Designing a binder for the PBDC1 homolog: questions and answers

Q: What surface of the target does the binder cover?
A: The target is a PBDC1 homolog from Dikarya, a large group of fungi, and the sequence shown may be one domain of a longer protein. The binder covers a mixed surface: an acidic and hydrophobic face on one helix, a lysine-rich stretch of another, the edge of a strand with an aromatic residue, and several loops.

Target sequence: MSLNTFDPNTAENSEDIEKQFAVVAVEQAETYWKLITSIPGSKLRLTKLDDEIYELFMERFPEYKDIERLRKFDEEELKNKVAKERWRQFANYFEKKVEDFNFGTLLRTDANAEYGQFTTCFVVRIQFYAFEIARNRHGLNDWAVGHQ

Starting binder sequence: ESRKIKYYKALLWVLKKYFKDEMNDVEEEAEEDEDLDEEEEKKMKKKLKKLKKEEKRLQKVIRKQIKELKAQQ

Q: How does the starting binder sit on that surface?
A: It is a minibinder of 73 residues, and its first helix does most of the work. Near the start of that helix, the binder's Arg3, Lys4 and Lys6 pair with the target's Glu30 and Glu114. In the middle, Tyr7, Tyr8, Leu11, Val14 and Leu15 lie against nonpolar target residues such as Ala22, Val26 and Phe122. Further along, acidic binder residues face the target's Lys79, Lys81 and Lys84. The second helix adds contacts around the target's Phe6, Pro8 and Glu18.

Q: How should the answers below be read?
A: All structures and effects described here are plausible predictions from a structural model, and none has been verified by experiment. Each candidate is compared with the parent, meaning the best design so far, and replaces it only if it is predicted to be better.

1. Q: Can you tell me whether R3S/K17N/D21Q improves or worsens predicted binding to the target?
A: Worsens it, so the starting design remains the parent. All three positions are on the binder's first helix. In the parent, Arg3 packs against the target's Trp33 and pairs with Glu114, Lys17 pairs with Glu75, and Asp21 pairs with Lys79 despite lying near the acidic Glu75. The replacements are uncharged and cannot form those salt bridges, which probably contributes to the decline. The model places none of the new side chains reliably, and the mutations cannot be judged separately.

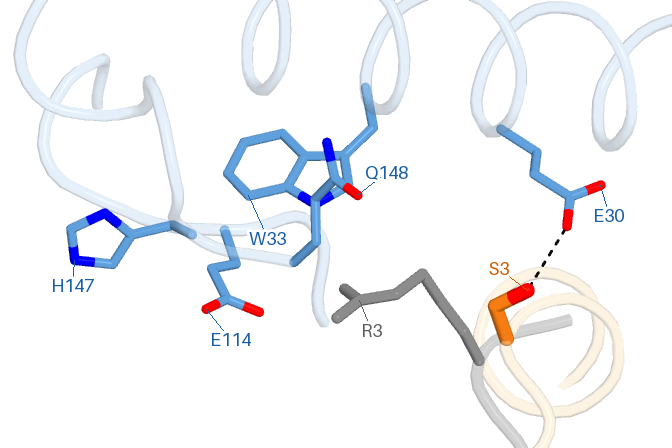
Close-up of R3S, with the old side chain in gray, the new one in orange and target residues including Trp33 and Glu114 in blue. Here and below, any dashes link polar atoms that lie close in one sampled model; the text counts only contacts that most of the models share.

2. Q: If we introduced R3Y, should we expect the binder to improve?
A: No, a decline is predicted, and the parent is unchanged. Arg3, near the start of the first helix, packs on the target's Trp33 and forms a salt bridge with Glu114. Tyr3 keeps no lasting contact with the target, although the binder's Tyr7 now also touches Ala29. The likely reason is charge: tyrosine is large and aromatic, but it has no positive charge to offer Glu114.

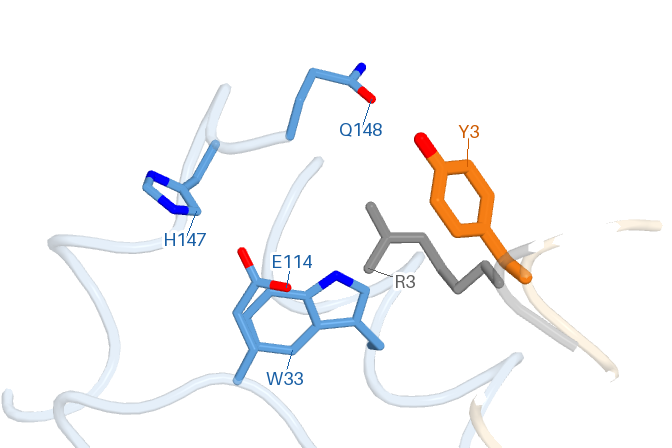
Close-up of R3Y beside the target's Trp33, Glu114, His147 and Gln148.

3. Q: Assess whether Y7T/W13H/E41K damages predicted binding to the target.
A: It doesn't; predicted binding is stable, and with no gain the parent stays. On the first helix, Tyr7 packs on the target's Val26, Glu30 and Tyr115, while Thr7 keeps Val26 and hydrogen-bonds to Glu30. Trp13 packs on Gln117, and His13 does so too while adding a hydrogen bond. Residue 41, on the second helix, has no steady target contact before or after. Elsewhere, Lys4 and Lys6 lose their salt bridges to Glu30 and Glu114, though Lys4 still packs on Glu30. Gains and losses may roughly cancel, but the three mutations cannot be separated.

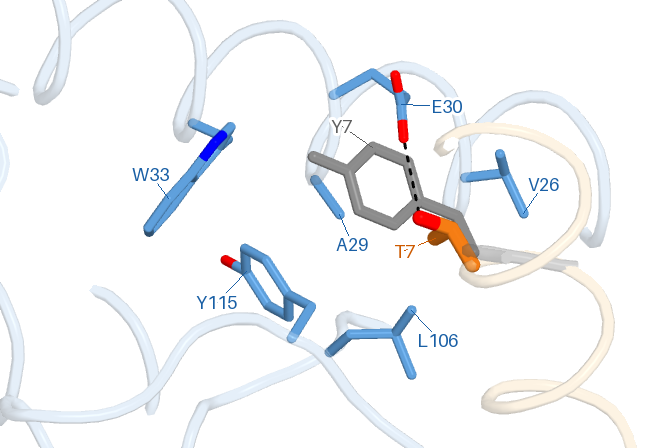
Close-up of Y7T among the target's Val26, Ala29, Glu30 and Tyr115.

4. Q: Can you tell me whether A10K improves or worsens predicted binding to the target?
A: Worsens it, by a large margin, so the parent is kept. Ala10 sits mid-way along the binding face of the first helix, where its small nonpolar side chain packs on the target's Gly116. Lys10 has no reliably modelled position. The new positive charge is a plausible cause, since charge is costly to bury in a close nonpolar contact, but the contacts cannot confirm it.

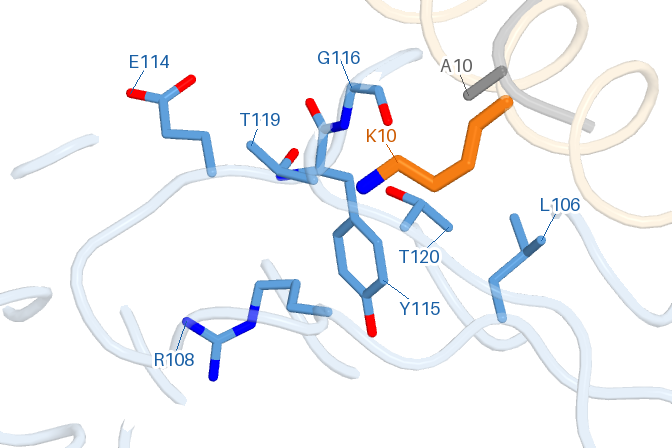
Close-up of A10K laid onto the parent's pose, near the target's Tyr115, Gly116 and Thr120.

5. Q: If we introduced Y8L, should we expect the binder to improve?
A: Yes, improvement is predicted, and Y8L is carried forward in the new parent. Residue 8 faces the target's first long helix. Tyr8 packs on Ala22 and Val26; Leu8 keeps only Val26. Around it, Lys4 trades its salt bridge with Glu30 for packing and a hydrogen bond from its own backbone, and Tyr7 gains Ala29. Lys6 loses its salt bridge with Glu114, and Leu11 loses Ala25. Leucine, which is fully nonpolar, may suit Val26 better than tyrosine with its hydroxyl, but the list of contacts does not clearly account for the gain.

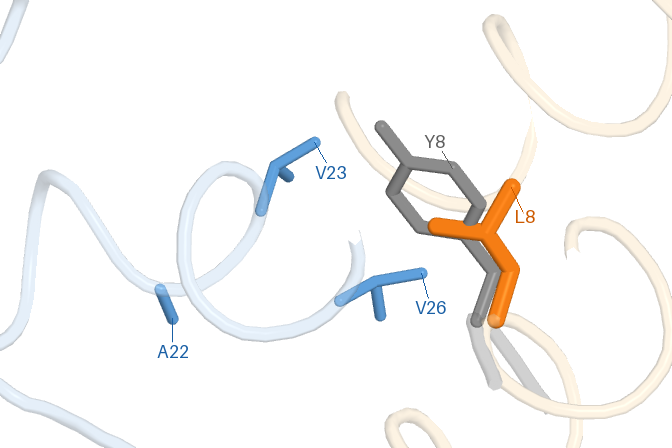
Close-up of Y8L against the target's Ala22, Val23 and Val26.

6. Q: Assess whether D25E damages predicted binding to the target.
A: It does; predicted binding suffers badly, and the Y8L parent stays. Asp25 lies towards the far end of the first helix and forms a salt bridge with the target's Lys84. Glu25 has the same charge, keeps that salt bridge and even packs on Lys84. The contacts therefore do not explain the drop. All that can be said is that glutamate is longer, and that the same pairing on paper does not guarantee an equal result.

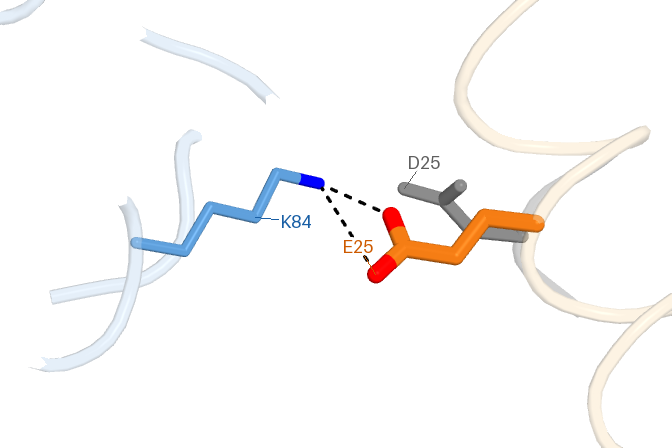
Close-up of D25E beside the target's Lys84.

7. Q: Can you tell me whether V14I/L15H/R57K improves or worsens predicted binding to the target?
A: Worsens it, and strongly, so the parent does not change. On the first helix, Val14 packs on the target's Thr120, Cys121 and Phe122, and Leu15 packs on Ala22 and Phe122. Arg57, on the second helix, has no steady contact in this parent. None of the three replacements is placed with confidence. Putting polar histidine where leucine meets nonpolar residues is a reasonable suspect, but nothing here isolates it from the other two.

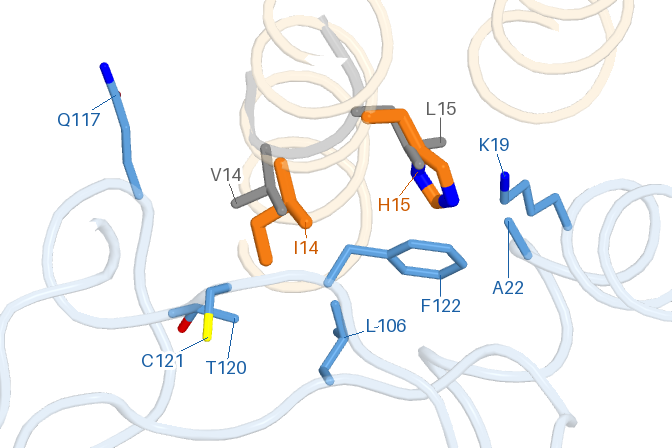
Close-up of V14I and L15H laid onto the parent's pose, near the target's Ala22, Thr120, Cys121 and Phe122.

8. Q: If we introduced L58I, should we expect the binder to improve?
A: No, no meaningful change is predicted, and the parent is retained. Leu58 is on the second helix and, in this parent, makes only slight contact with the target's Lys19. Ile58 makes no steady contact. The two side chains are equally nonpolar and similar in size, and with so little contact to lose, a neutral result is unsurprising.

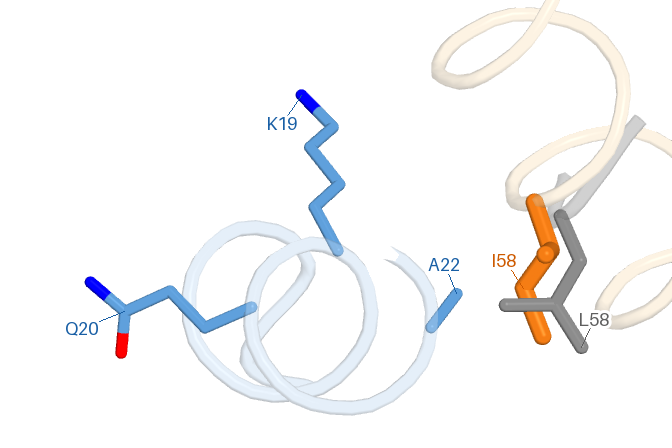
Close-up of L58I near the target's Lys19, Gln20 and Ala22.

9. Q: Assess whether E22D damages predicted binding to the target.
A: It does; predicted binding suffers, and the parent stands. Glu22, on the first helix, forms a salt bridge with the target's Lys84. Asp22 carries the same negative charge but has no steady target contact. Aspartate is shorter, so it probably fails to reach the lysine.

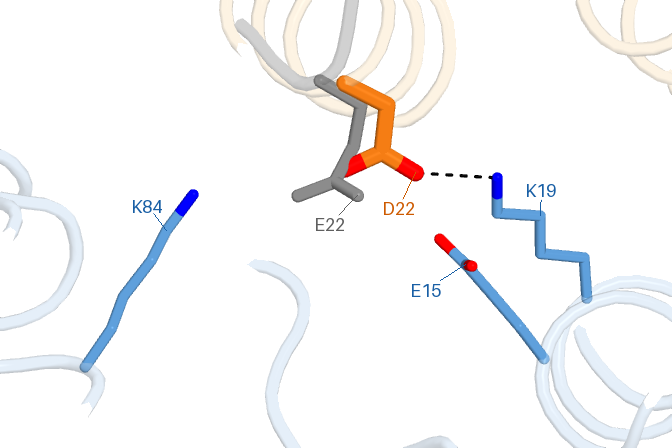
Close-up of E22D with the target's Glu15, Lys19 and Lys84.

10. Q: Can you tell me whether R3N improves or worsens predicted binding to the target?
A: Worsens it, by a wide margin, leaving the parent as it was. Arg3 again packs on the target's Trp33 and pairs with Glu114. Asn3 is polar but uncharged, and the model gives it no dependable position. Losing the positive charge opposite Glu114 is the likely cost, in line with the tyrosine tried at this position.

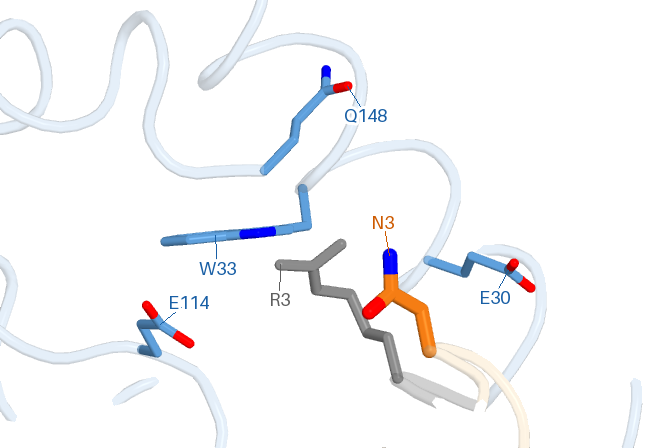
Close-up of R3N near the target's Glu30, Trp33 and Glu114.

11. Q: If we introduced K4Q, should we expect the binder to improve?
A: No, a decline is predicted, and the parent is kept. Lys4 forms a salt bridge with the target's Glu27, packs on Glu30 and hydrogen-bonds to Glu30 through its backbone. Gln4 keeps both Glu30 contacts but loses the salt bridge, as an uncharged side chain must. Elsewhere the picture is mixed: Lys6 gains a salt bridge with Glu114 and Leu11 gains Phe122, while Val14 loses Cys121 and Phe122. The missing charge is the simplest explanation.

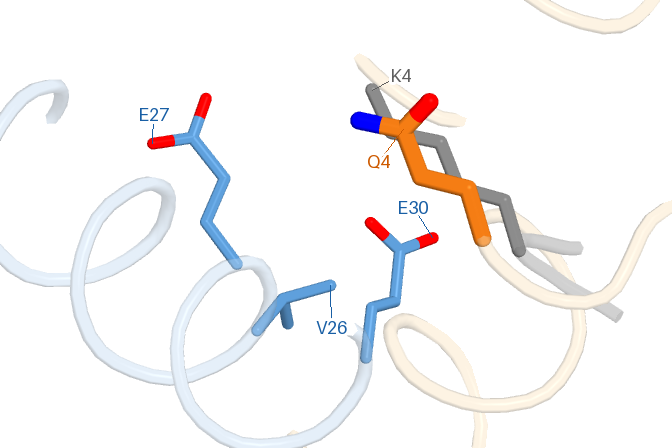
Close-up of K4Q beside the target's Val26, Glu27 and Glu30.

12. Q: Assess whether Y7H/V14Y/E54R damages predicted binding to the target.
A: It does; predicted binding suffers severely, and the parent remains. On the first helix, Tyr7 packs on the target's Val26, Ala29, Glu30, Glu114 and Tyr115 and hydrogen-bonds to Glu114, while Val14 packs on Thr120, Cys121 and Phe122. On the second helix, Glu54 lies near the like-charged Asp16. No new side chain is reliably placed. Replacing two well-packed residues at once could plausibly disturb the interface, but the share of each mutation is unknown.

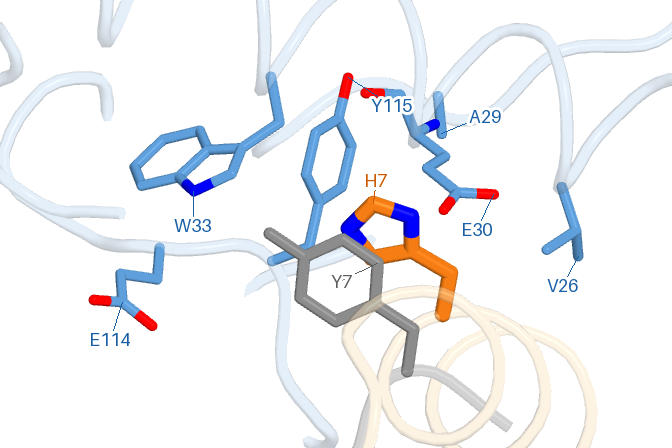
Close-up of Y7H among the target's Val26, Glu30, Glu114 and Tyr115.

13. Q: Can you tell me whether D21E improves or worsens predicted binding to the target?
A: Worsens it, so the parent carries on. Asp21, on the first helix, forms a salt bridge with the target's Lys79 while sitting near the acidic Glu75. Glu21 still lies near Glu75 and packs on Lys79, but the salt bridge is gone. The negative charge is unchanged, so the extra length probably spoils the pairing.

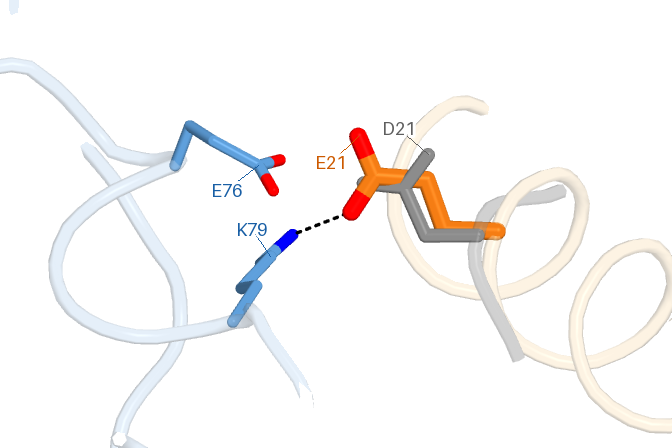
Close-up of D21E near the target's Glu76 and Lys79.

14. Q: If we introduced L8I, should we expect the binder to improve?
A: No, a large decline is predicted, and Leu8 stays in the parent. Leu8 packs on the target's Val26, whereas Ile8 has no confidently modelled position. Both residues are nonpolar and of the same size, so hydrophobicity alone cannot be the issue. The different branching of isoleucine may fit this spot poorly.

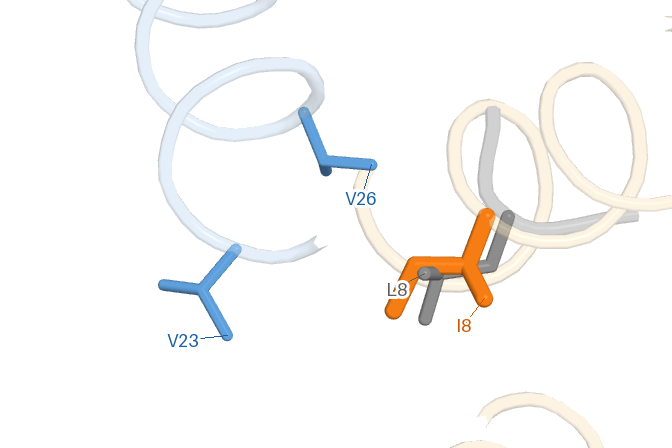
Close-up of L8I with the target's Val23 and Val26.

15. Q: Assess whether A10I damages predicted binding to the target.
A: It doesn't; predicted binding improves, and A10I joins Y8L in the new parent. Ala10 packs only on the target's Gly116, while Ile10 packs on Tyr115, Gly116 and Thr120. Lys6 gains a salt bridge with Glu114, Leu11 gains Phe122 and Tyr18 gains Leu3. In exchange, Arg3 loses its salt bridge with Glu114, and Tyr7 loses its packing and hydrogen bond there. The larger nonpolar side chain probably helps by covering more of the surface.

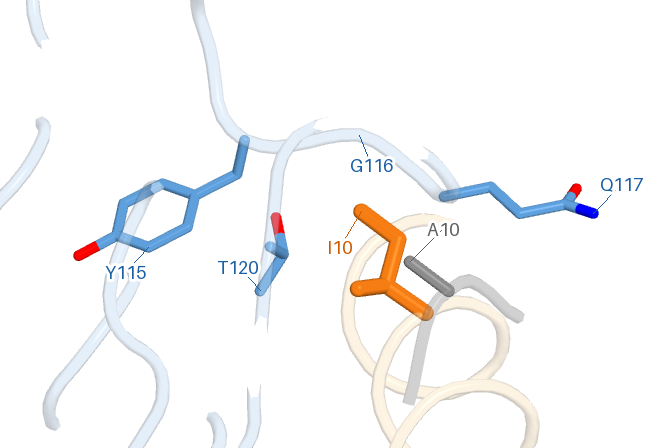
Close-up of A10I against the target's Tyr115, Gly116, Gln117 and Thr120.

16. Q: Can you tell me whether I10V/W13H/Y18W improves or worsens predicted binding to the target?
A: Improves it, and all three mutations enter the new parent. Val10 keeps the target's Gly116 and Thr120 but gives up Tyr115. His13 packs on Gln117, as Trp13 does, and Trp18 packs on Leu3 and Phe122, as Tyr18 does. Arg3 recovers its salt bridge with Glu114, and Tyr7 recovers its packing and hydrogen bond there. Those recovered contacts may account for the gain, but which mutation brings them back cannot be told.

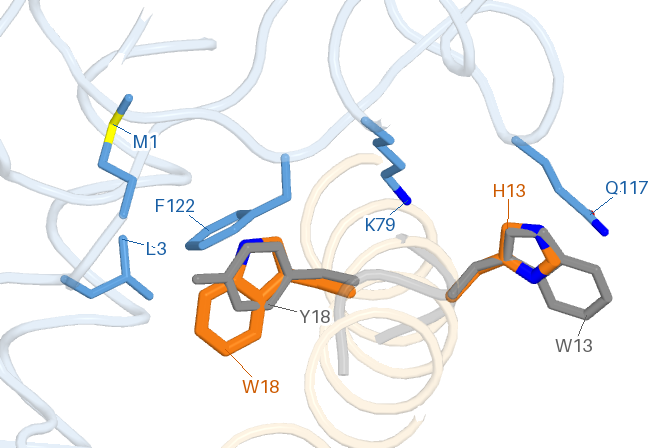
Close-up of Y18W and W13H with the target's Leu3, Gln117 and Phe122.

Q: Which design is the best overall?
A: The last candidate is. It differs from the starting binder by Y8L/A10V/W13H/Y18W and is predicted to bind far better.

Final binder sequence: ESRKIKYLKVLLHVLKKWFKDEMNDVEEEAEEDEDLDEEEEKKMKKKLKKLKKEEKRLQKVIRKQIKELKAQQ

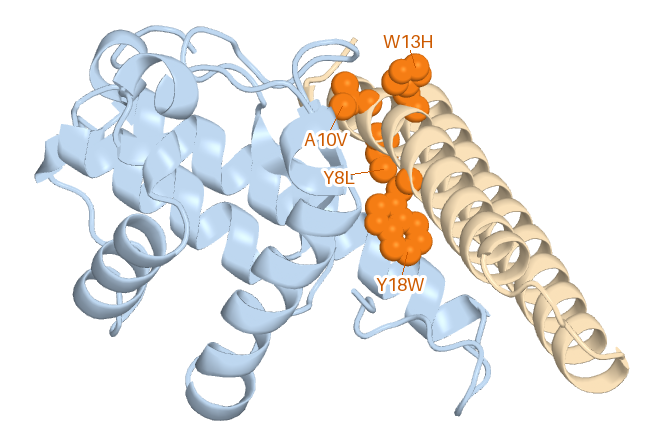
The whole final complex, with the target in pale blue, the binder in pale orange and the side chains that differ from the start shown as orange spheres.

Q: What does this target want from a binder?
A: The predictions favor a first helix that is basic at its start, nonpolar in its middle and acidic further along. At the start, position 3 favors arginine, facing the target's Trp33 and Glu114: tyrosine and asparagine both fare worse alone, as does serine in a combination. Position 4 favors lysine, facing Glu27 and Glu30.

In the middle, position 8 favors leucine against Val26, over both tyrosine and isoleucine. Position 10 favors a branched nonpolar side chain near Gly116 and Thr120. Isoleucine beats alanine there, valine appears in the best design, and lysine is best avoided. Nonpolar residues at 14 and 15, near Phe122, look sensible, but they were only changed in combinations. The same doubt covers position 7, where tyrosine makes many contacts yet threonine is tolerated in one combination, and position 18, where tryptophan arrives with other mutations. Histidine at 13 appears acceptable.

Further along, the target's lysines call for acids of a particular length: aspartate at 21 and 25, glutamate at 22. Swapping one acid for the other is predicted to hurt at all three, even at 25, where the salt bridge survives. On the second helix, position 58 accepts leucine or isoleucine. The broad lesson is to match charge first, then length and shape, and to be wary of judging a mutation by its contacts alone.